Researcher: The target is a helix-turn-helix domain containing protein from Erysipelotrichales, possibly just one domain of it: MSKTNKIKSLLALKGVKSVDYTYALGLSRPQALNTKYSRDAFSGDDLIRLAELTGTRLAFIDPRTREPLVLFEADDVKPKDTDD

The starting binder is a nanobody, numbered sequentially along its chain: EVQLVESGGGVVQPGGSLRLSCVASRILSRHSIMAWYRQTPGNQRDWLATIFPESGPAYADSVKGRFTVSRDNAKNTVYLQMNSLRPEDTALYYCRDILRGYWGQGTLVTVSS

The two are predicted to dock like this:
Amino acid sequence: MSKTNKIKSLLALKGVKSVDYTYALGLSRPQALNTKYSRDAFSGDDLIRLAELTGTRLAFIDPRTREPLVLFEADDVKPKDTDD
Amino acid sequence: EVQLVESGGGVVQPGGSLRLSCVASRILSRHSIMAWYRQTPGNQRDWLATIFPESGPAYADSVKGRFTVSRDNAKNTVYLQMNSLRPEDTALYYCRDILRGYWGQGTLVTVSS
Repeated sequence: MSKTNKIKSLLALKGVKSVDYTYALGLSRPQALNTKYSRDAFSGDDLIRLAELTGTRLAFIDPRTREPLVLFEADDVKPKDTDD
Repeated sequence: EVQLVESGGGVVQPGGSLRLSCVASRILSRHSIMAWYRQTPGNQRDWLATIFPESGPAYADSVKGRFTVSRDNAKNTVYLQMNSLRPEDTALYYCRDILRGYWGQGTLVTVSS
């Protein structure tokens, strides 16, 4: 199963339409997200934004204990306020 | 530059209600995704609610049924209606513009008995 299929499944589970993920990524057109889907091309920042969007946390989980070892936060993606 | 200003915090008794406001310094795009978080001392900010342009509102389980997020684009404002408040809701409440990553200064809510 591709990253794209897992991302779409999470969006559906949480009731978030792909068009809102387009907006969360700062993409101007839905076609740009479709290109990322088609190429299965998602960065760590894309996944951190997905987690915020769906009310979840991106984490590395200990496979034995199932405890989170490292959690990512929304602020790990830098703000885009470099103007003014 | 977009500034977000939260207001409406205060001291209420358990079971009480408050309505928080978040006013943006510029017109929010109809495509803006806005969220509410809260933070207690020594902890990370906890996600509470998000209002999406197309998907509608979403809530953390801890506040579902008690909190309602809404927006008034004519007033450039996002609201958080908080009902049935509990002492564990005591926190500094932040509004966030998800795309730009901005936080407001926060508004303090204290639920004390």

Modeller: All structures and binding effects here are computed rather than measured, so they may be mistaken.

Researcher: What does G101N do in the binder's CDR3?

Modeller: Predicted affinity falls. Gly101 only grazes the target's Pro79, whereas asparagine rests against its Ala74. Elsewhere, the binder's Leu99 gains contact with target Ala24, but its His31, Tyr37 and Gln44 lose hydrogen bonds to target Tyr23, Glu52 and Glu73, respectively. Those losses probably outweigh the new packing, and the starting design remains the parent sequence.

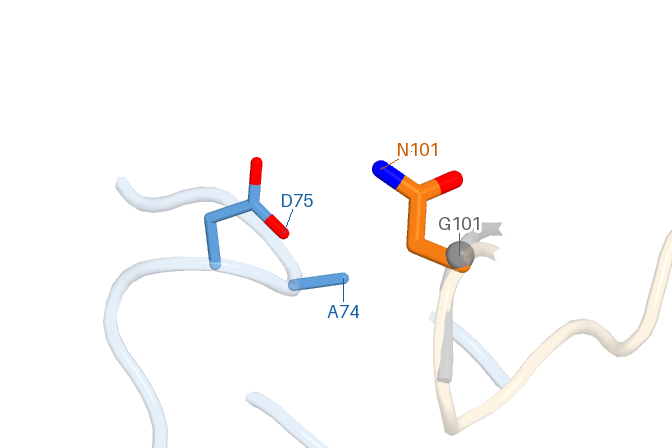
G101N near target Ala74 and Asp75, with the old binder laid onto the new pose; the old side chain is gray, the new one orange and target residues blue. Only one of the repeated predictions is pictured each time, with dashes for its possible hydrogen bonds; only those that persist from model to model count as bonds in the text.

Researcher: And a charge reversal in CDR2, E54K?

Modeller: It is predicted to impair binding. Glu54 makes backbone hydrogen bonds with the target's Lys17 and Asp20 and packs against its Val19 and Asp20. Lysine keeps only the Val19 packing and the Asp20 bond, and the binder's Ile98 loses its backbone bond to target Arg49. A positive charge may sit poorly near Lys17, even with an aspartate close by.

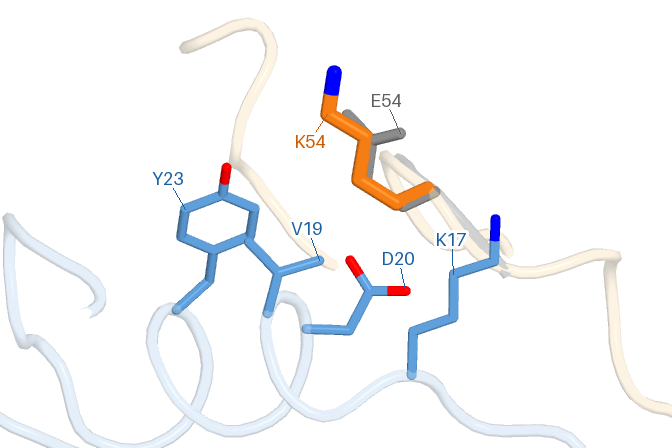
E54K with target Lys17, Val19, Asp20 and Tyr23.

Researcher: How does the CDR3 pair I98Y/Y102R fare?

Modeller: Predicted affinity is essentially unchanged, so the parent sequence stays. Ile98 lies against target Glu52 and has that backbone bond to Arg49. Tyrosine instead hydrogen-bonds to the Glu52 backbone and packs against both Glu52 and neighbouring Leu53. Meanwhile, Arg102 finds no lasting partner, giving up the hydrogen bond and packing that Tyr102 has with target Asp81. The mutations could offset each other, or both could matter little.

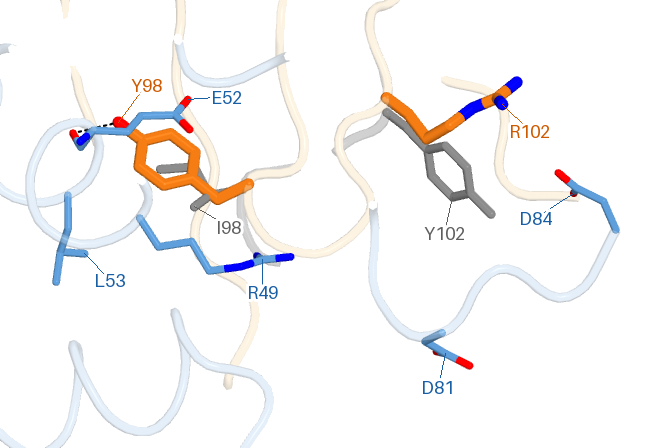
I98Y/Y102R with target Arg49, Glu52, Leu53 and Asp81.

Researcher: What about F52G in CDR2?

Modeller: The calculation disfavors it. The binder's Phe52 ring lies across the target's Val16, Asp20 and Leu53, while glycine hardly reaches Asp20. The binder's Pro53 picks up some packing against Asp20, but that apparently cannot replace a large hydrophobic side chain covering a valine and a leucine.

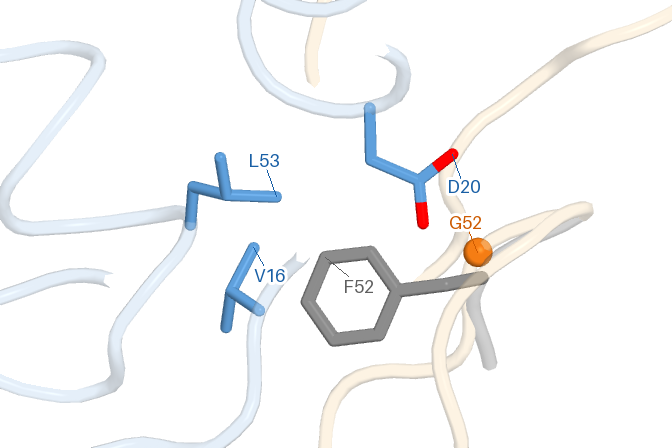
F52G with target Val16, Asp20 and Leu53.

Researcher: What happens with H31W/S55I, spanning CDR1 and CDR2?

Modeller: Predicted affinity drops sharply, and the mutant has no reliable docked position. In the parent sequence, His31 packs against target Tyr23 and hydrogen-bonds to it. Ser55 bonds to the backbone of target Lys17 and twice to Asp20, once through a backbone bond. Isoleucine has no hydroxyl for that network, and tryptophan is much bulkier than histidine, so either could be responsible.

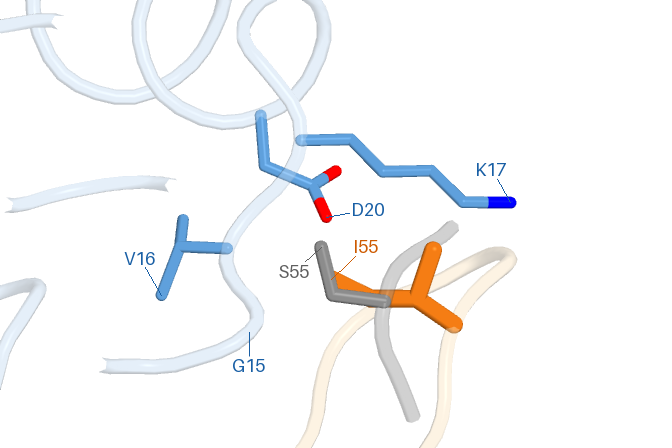
S55I laid onto the earlier design's pose, with target Gly15, Val16, Lys17 and Asp20.

Researcher: And P53S/Y102K, in CDR2 and CDR3?

Modeller: Predicted affinity rises, and this mutant becomes the parent sequence. Like the proline before it, Ser53 packs against target Tyr23, but it adds a backbone hydrogen bond to Asp20. Proline has no amide hydrogen to donate, which makes this a plausible source of the gain, though neither mutation is seen alone. Lys102 has no stable contact, so the interaction with target Asp81 goes. The binder's Ile33 and Glu54 also stop packing against target Tyr23 and Asp20, respectively.

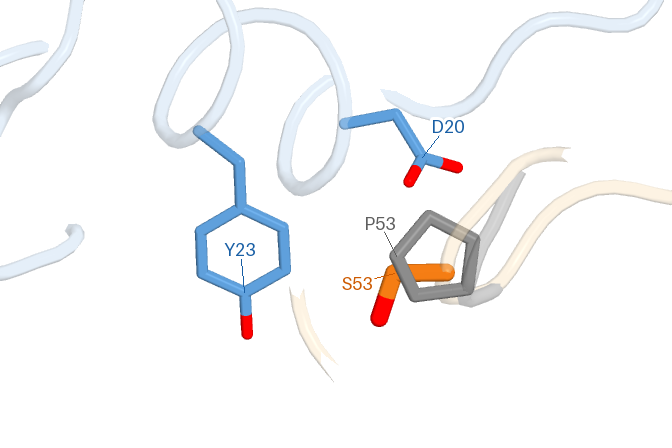
P53S with target Asp20 and Tyr23.

Researcher: What does S53P/E54A do to that CDR2 loop?

Modeller: Predicted affinity decreases. Proline still touches target Tyr23 but forfeits the backbone bond to Asp20. Ala54 retains its own backbone bond to Asp20, yet lacks the glutamate's packing against target Val19. The binder's Ile33 loses contact with Asp20 too. The loop seems less well held, and both mutations may contribute.

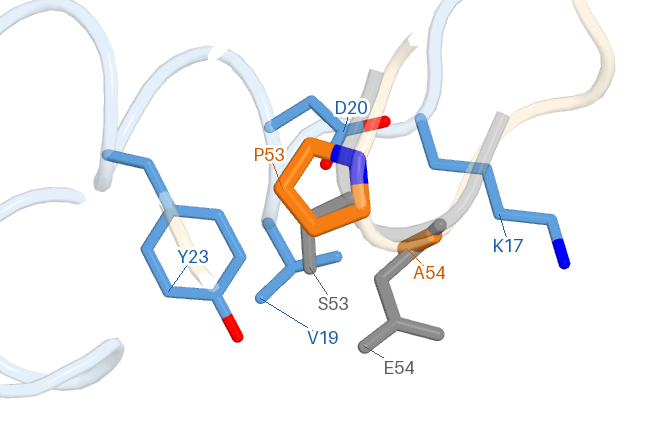
S53P/E54A with target Lys17, Val19, Asp20 and Tyr23.

Researcher: Does swapping isomers in CDR3, L99I, make a difference?

Modeller: It is predicted to improve binding and is carried forward. Leu99 touches target Gly26 and Lys80 and has a backbone bond to Arg49. Isoleucine trades all of these for packing against target Tyr23. The binder's Ile98 also loses its Arg49 bond, and its Ile33 leaves target Ala24. The branched side chain may fit well against the aromatic ring, but the contacts alone don't explain the gain.

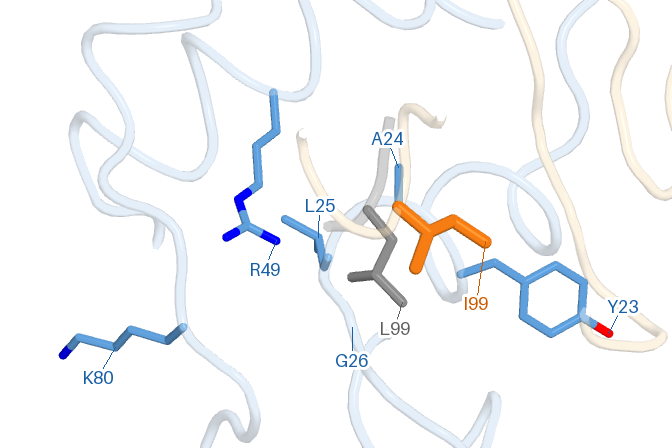
L99I with target Tyr23, Gly26, Arg49 and Lys80.

Researcher: What about I33V/I98M, in CDR1 and CDR3?

Modeller: The calculation strongly disfavors that mutant. Ile33 packs against target Asp20 and Leu53, whereas valine, one carbon smaller, only brushes those two and Tyr23. Met98 rests on target Glu52 just as isoleucine does. The visible loss is at position 33, suggesting a snug fit there matters, although a cost from methionine can't be excluded.

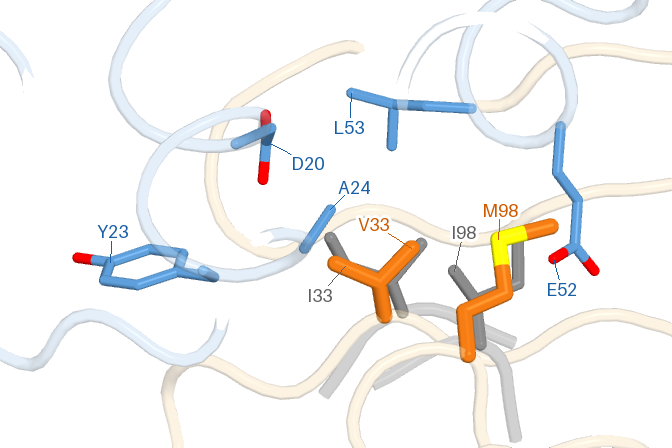
I33V/I98M with target Asp20, Tyr23, Glu52 and Leu53.

Researcher: And S55L by itself in CDR2?

Modeller: Predicted affinity falls steeply, with no dependable binding arrangement. This single mutation is enough for that result. Ser55 is small and polar, and hydrogen-bonds to target Asp20 and the Lys17 backbone. Leucine offers no side-chain hydrogen bond and probably crowds the site as well.

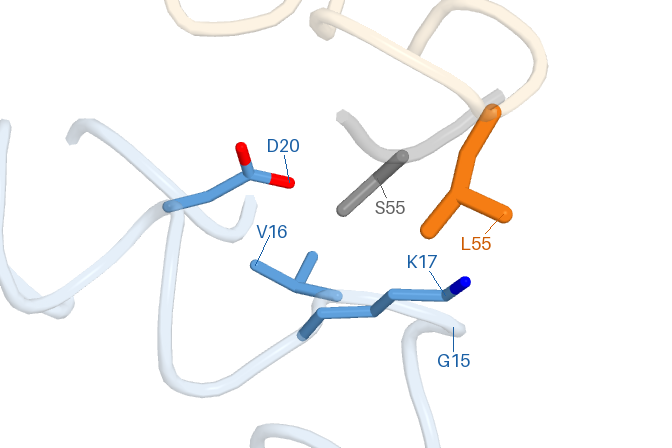
S55L with target Gly15, Val16, Lys17 and Asp20.

Researcher: How does I98L compare in CDR3?

Modeller: The calculation is indifferent to it, so Ile98 stays. Leucine keeps the packing against target Glu52 and also reaches Leu53, while the binder's Ile33 regains contact with target Ala24. Extra contacts don't necessarily bring higher predicted affinity.

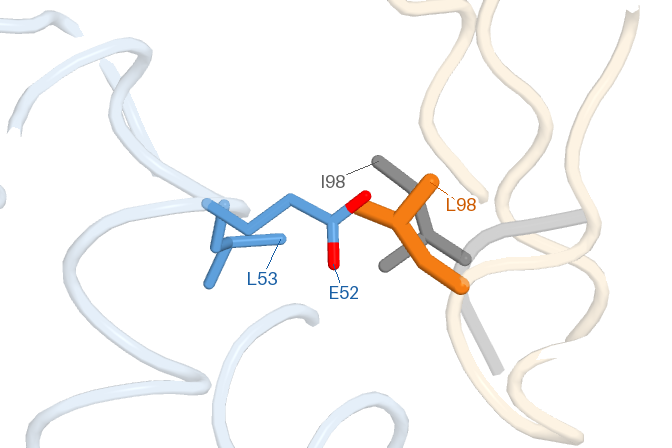
I98L with target Glu52 and Leu53.

Researcher: What does G101E do in the same loop?

Modeller: It is favored by the calculation and joins the parent sequence. Gly101 has no persistent contact, but glutamate forms a salt bridge with target Arg49, hydrogen-bonds to the Lys80 backbone and packs against that lysine. The binder's Ile99 adds a backbone bond to Lys80, and its framework residues Tyr37 and Gln44 gain packing against target Glu52 and Glu73. Its Arg96 does lose a salt bridge to target Asp75. Since neutral asparagine was disfavored here in the starting design, the charge and reach of glutamate probably suit this basic patch.

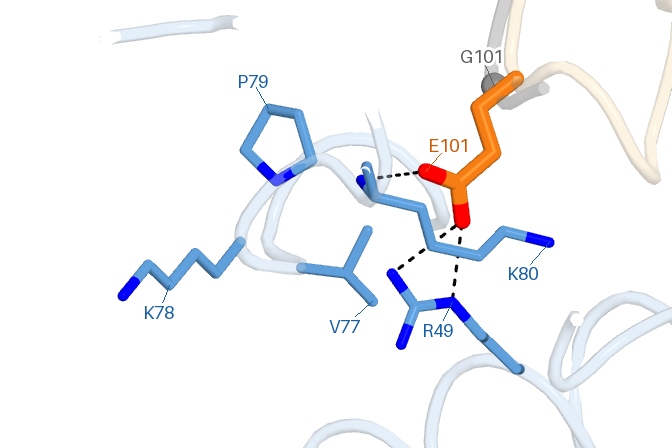
G101E with target Arg49, Val77, Lys78, Pro79 and Lys80.

Researcher: And S55E/I98N, across CDR2 and CDR3?

Modeller: There is a large decrease in predicted affinity, and no trustworthy pose emerges. Glutamate replaces the serine bonded to target Lys17 and Asp20, and would put a negative charge beside that aspartate. Asparagine replaces the isoleucine resting on target Glu52. The leucine result makes position 55 the likelier cause, but this pair doesn't separate the two.

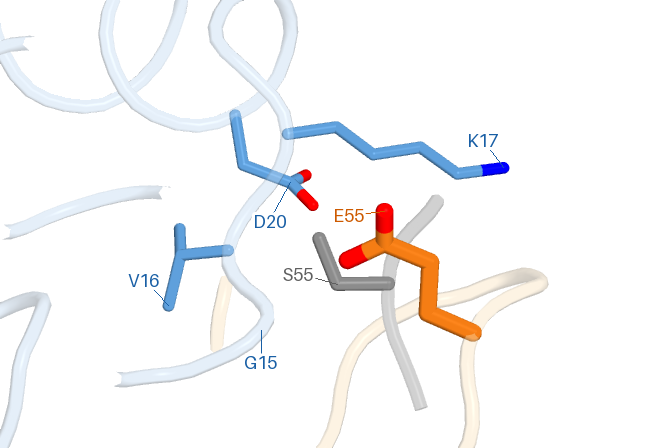
S55E laid onto the earlier design's pose, with target Gly15, Val16, Lys17 and Asp20.

Researcher: What happens with E54D/E101K, also in those two loops?

Modeller: The pair is predicted to impair binding. Asp54 keeps the Val19 packing and the Asp20 backbone bond on the target, but its shorter side chain brings negative charge close to Asp20. Lys101 packs against target Arg49, Val77, Lys78 and Pro79, yet puts a like charge near Arg49 in place of the salt bridge. The bonds from binder positions 99 and 101 to target Lys80 disappear. Repulsion at either site, or both, could explain the result.

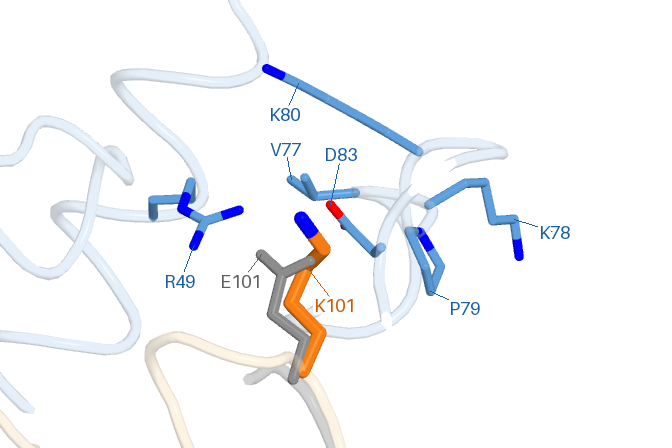
E101K with target Arg49, Val77, Lys78, Pro79 and Lys80.

Researcher: How about R30K in CDR1?

Modeller: Predicted affinity holds about level, and Arg30 is retained. Neither arginine nor lysine has a sustained contact with the target, and the charge is the same, so there is little for the mutation to alter.

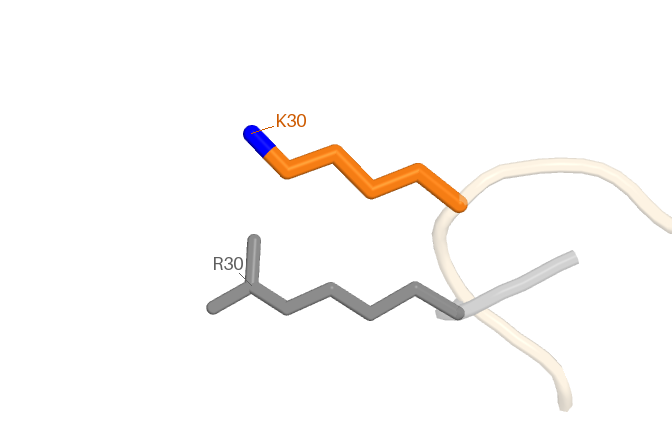
R30K, with no target residue near enough to be drawn.

Researcher: What does S53P/E54G do in CDR2?

Modeller: Predicted affinity plunges, and the binder can't be placed with confidence. Ser53 and Glu54 each make a backbone bond to target Asp20, while packing against Tyr23 and Val19, respectively. Proline can't donate that bond, and glycine removes a side chain and adds flexibility. The similar mutant with alanine kept a pose, hinting that glycine unsettles the loop, though its parent sequence was different.

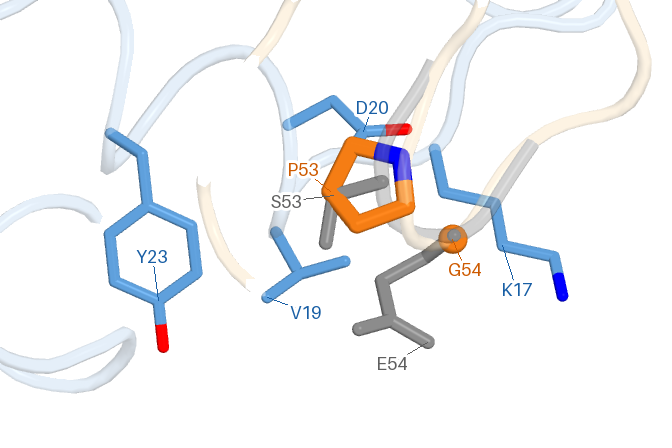
S53P/E54G with target Lys17, Val19, Asp20 and Tyr23.

Researcher: And I98V in CDR3?

Modeller: It leaves predicted affinity about where it is, so it isn't adopted. Valine packs against target Glu52 as isoleucine does. Together with the leucine result, this suggests that the exact shape of an aliphatic side chain matters little here.

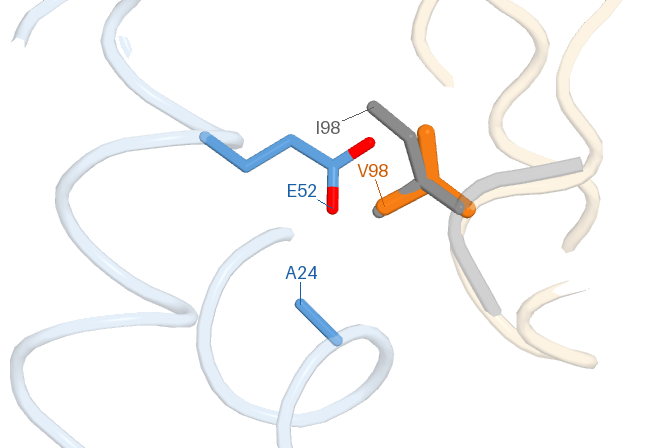
I98V with target Ala24 and Glu52.

Researcher: What about E54V/S55G in CDR2?

Modeller: It is predicted to impair binding severely, leaving no credible docked structure. The pair replaces the glutamate that lies against target Val19 and the serine that bonds to Lys17 and Asp20. Glycine can't crowd the site, so the missing hydroxyl or a looser backbone may be the trouble, although Val54 could share the blame.

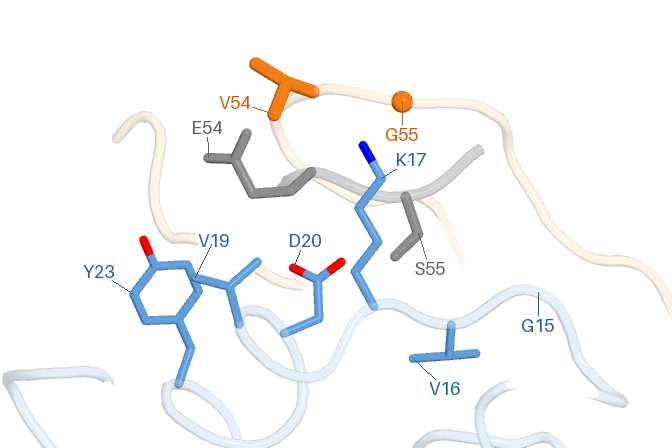
E54V/S55G laid onto the earlier design's pose, with target Val16, Lys17, Val19 and Asp20.

Researcher: Which design comes out best overall?

Modeller: The one carrying P53S/L99I/G101E/Y102K. Its predicted affinity is far above that of the starting design, and its interface is modelled with confidence.

Its sequence is: EVQLVESGGGVVQPGGSLRLSCVASRILSRHSIMAWYRQTPGNQRDWLATIFSESGPAYADSVKGRFTVSRDNAKNTVYLQMNSLRPEDTALYYCRDIIREKWGQGTLVTVSS

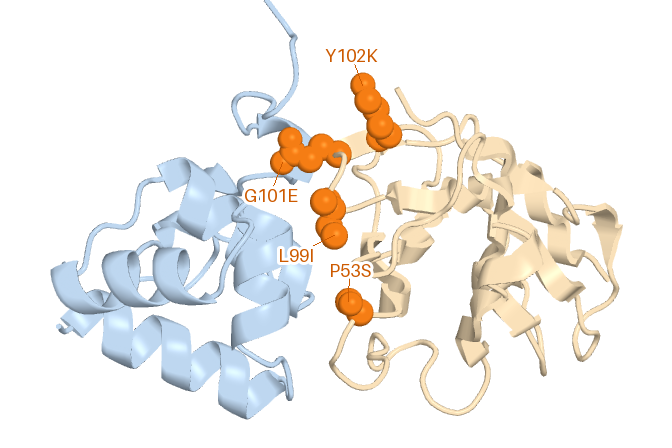
The whole final complex, with the target pale blue, the binder pale orange and side chains that differ from the start as orange spheres.

Researcher: So what does this target want from a binder?

Modeller: The predictions favor a CDR2 that holds target Asp20 through backbone hydrogen bonds from Ser53, Glu54 and Ser55. Serine looks especially important at binder position 55, where every mutant with a replacement loses its pose. Glutamate is preferred at 54, against target Val19. Beside these, a large hydrophobic residue at binder position 52 covers target Val16 and Leu53, apparently helped at Leu53 by the binder's Ile33.

Target Tyr23 is met by the binder's His31, Ser53 and Ile99, with isoleucine favored over leucine at 99. An acidic side chain at binder position 101 complements target Arg49 and Lys80. The binder's Tyr37 and Arg96 engage target Glu52, and its Arg45 and Trp103 engage target Asp75, though no mutant tests those four. Binder position 98 accepts isoleucine, leucine or valine, while 30 and 102 make no lasting contact in the best design.

The calculations argue against replacing the binder's Ser55, removing its Phe52 ring or putting lysine at 54. With less certainty, because these come in pairs, they also discourage proline at 53, a smaller residue at 33, and like charges close to target Asp20 or Arg49.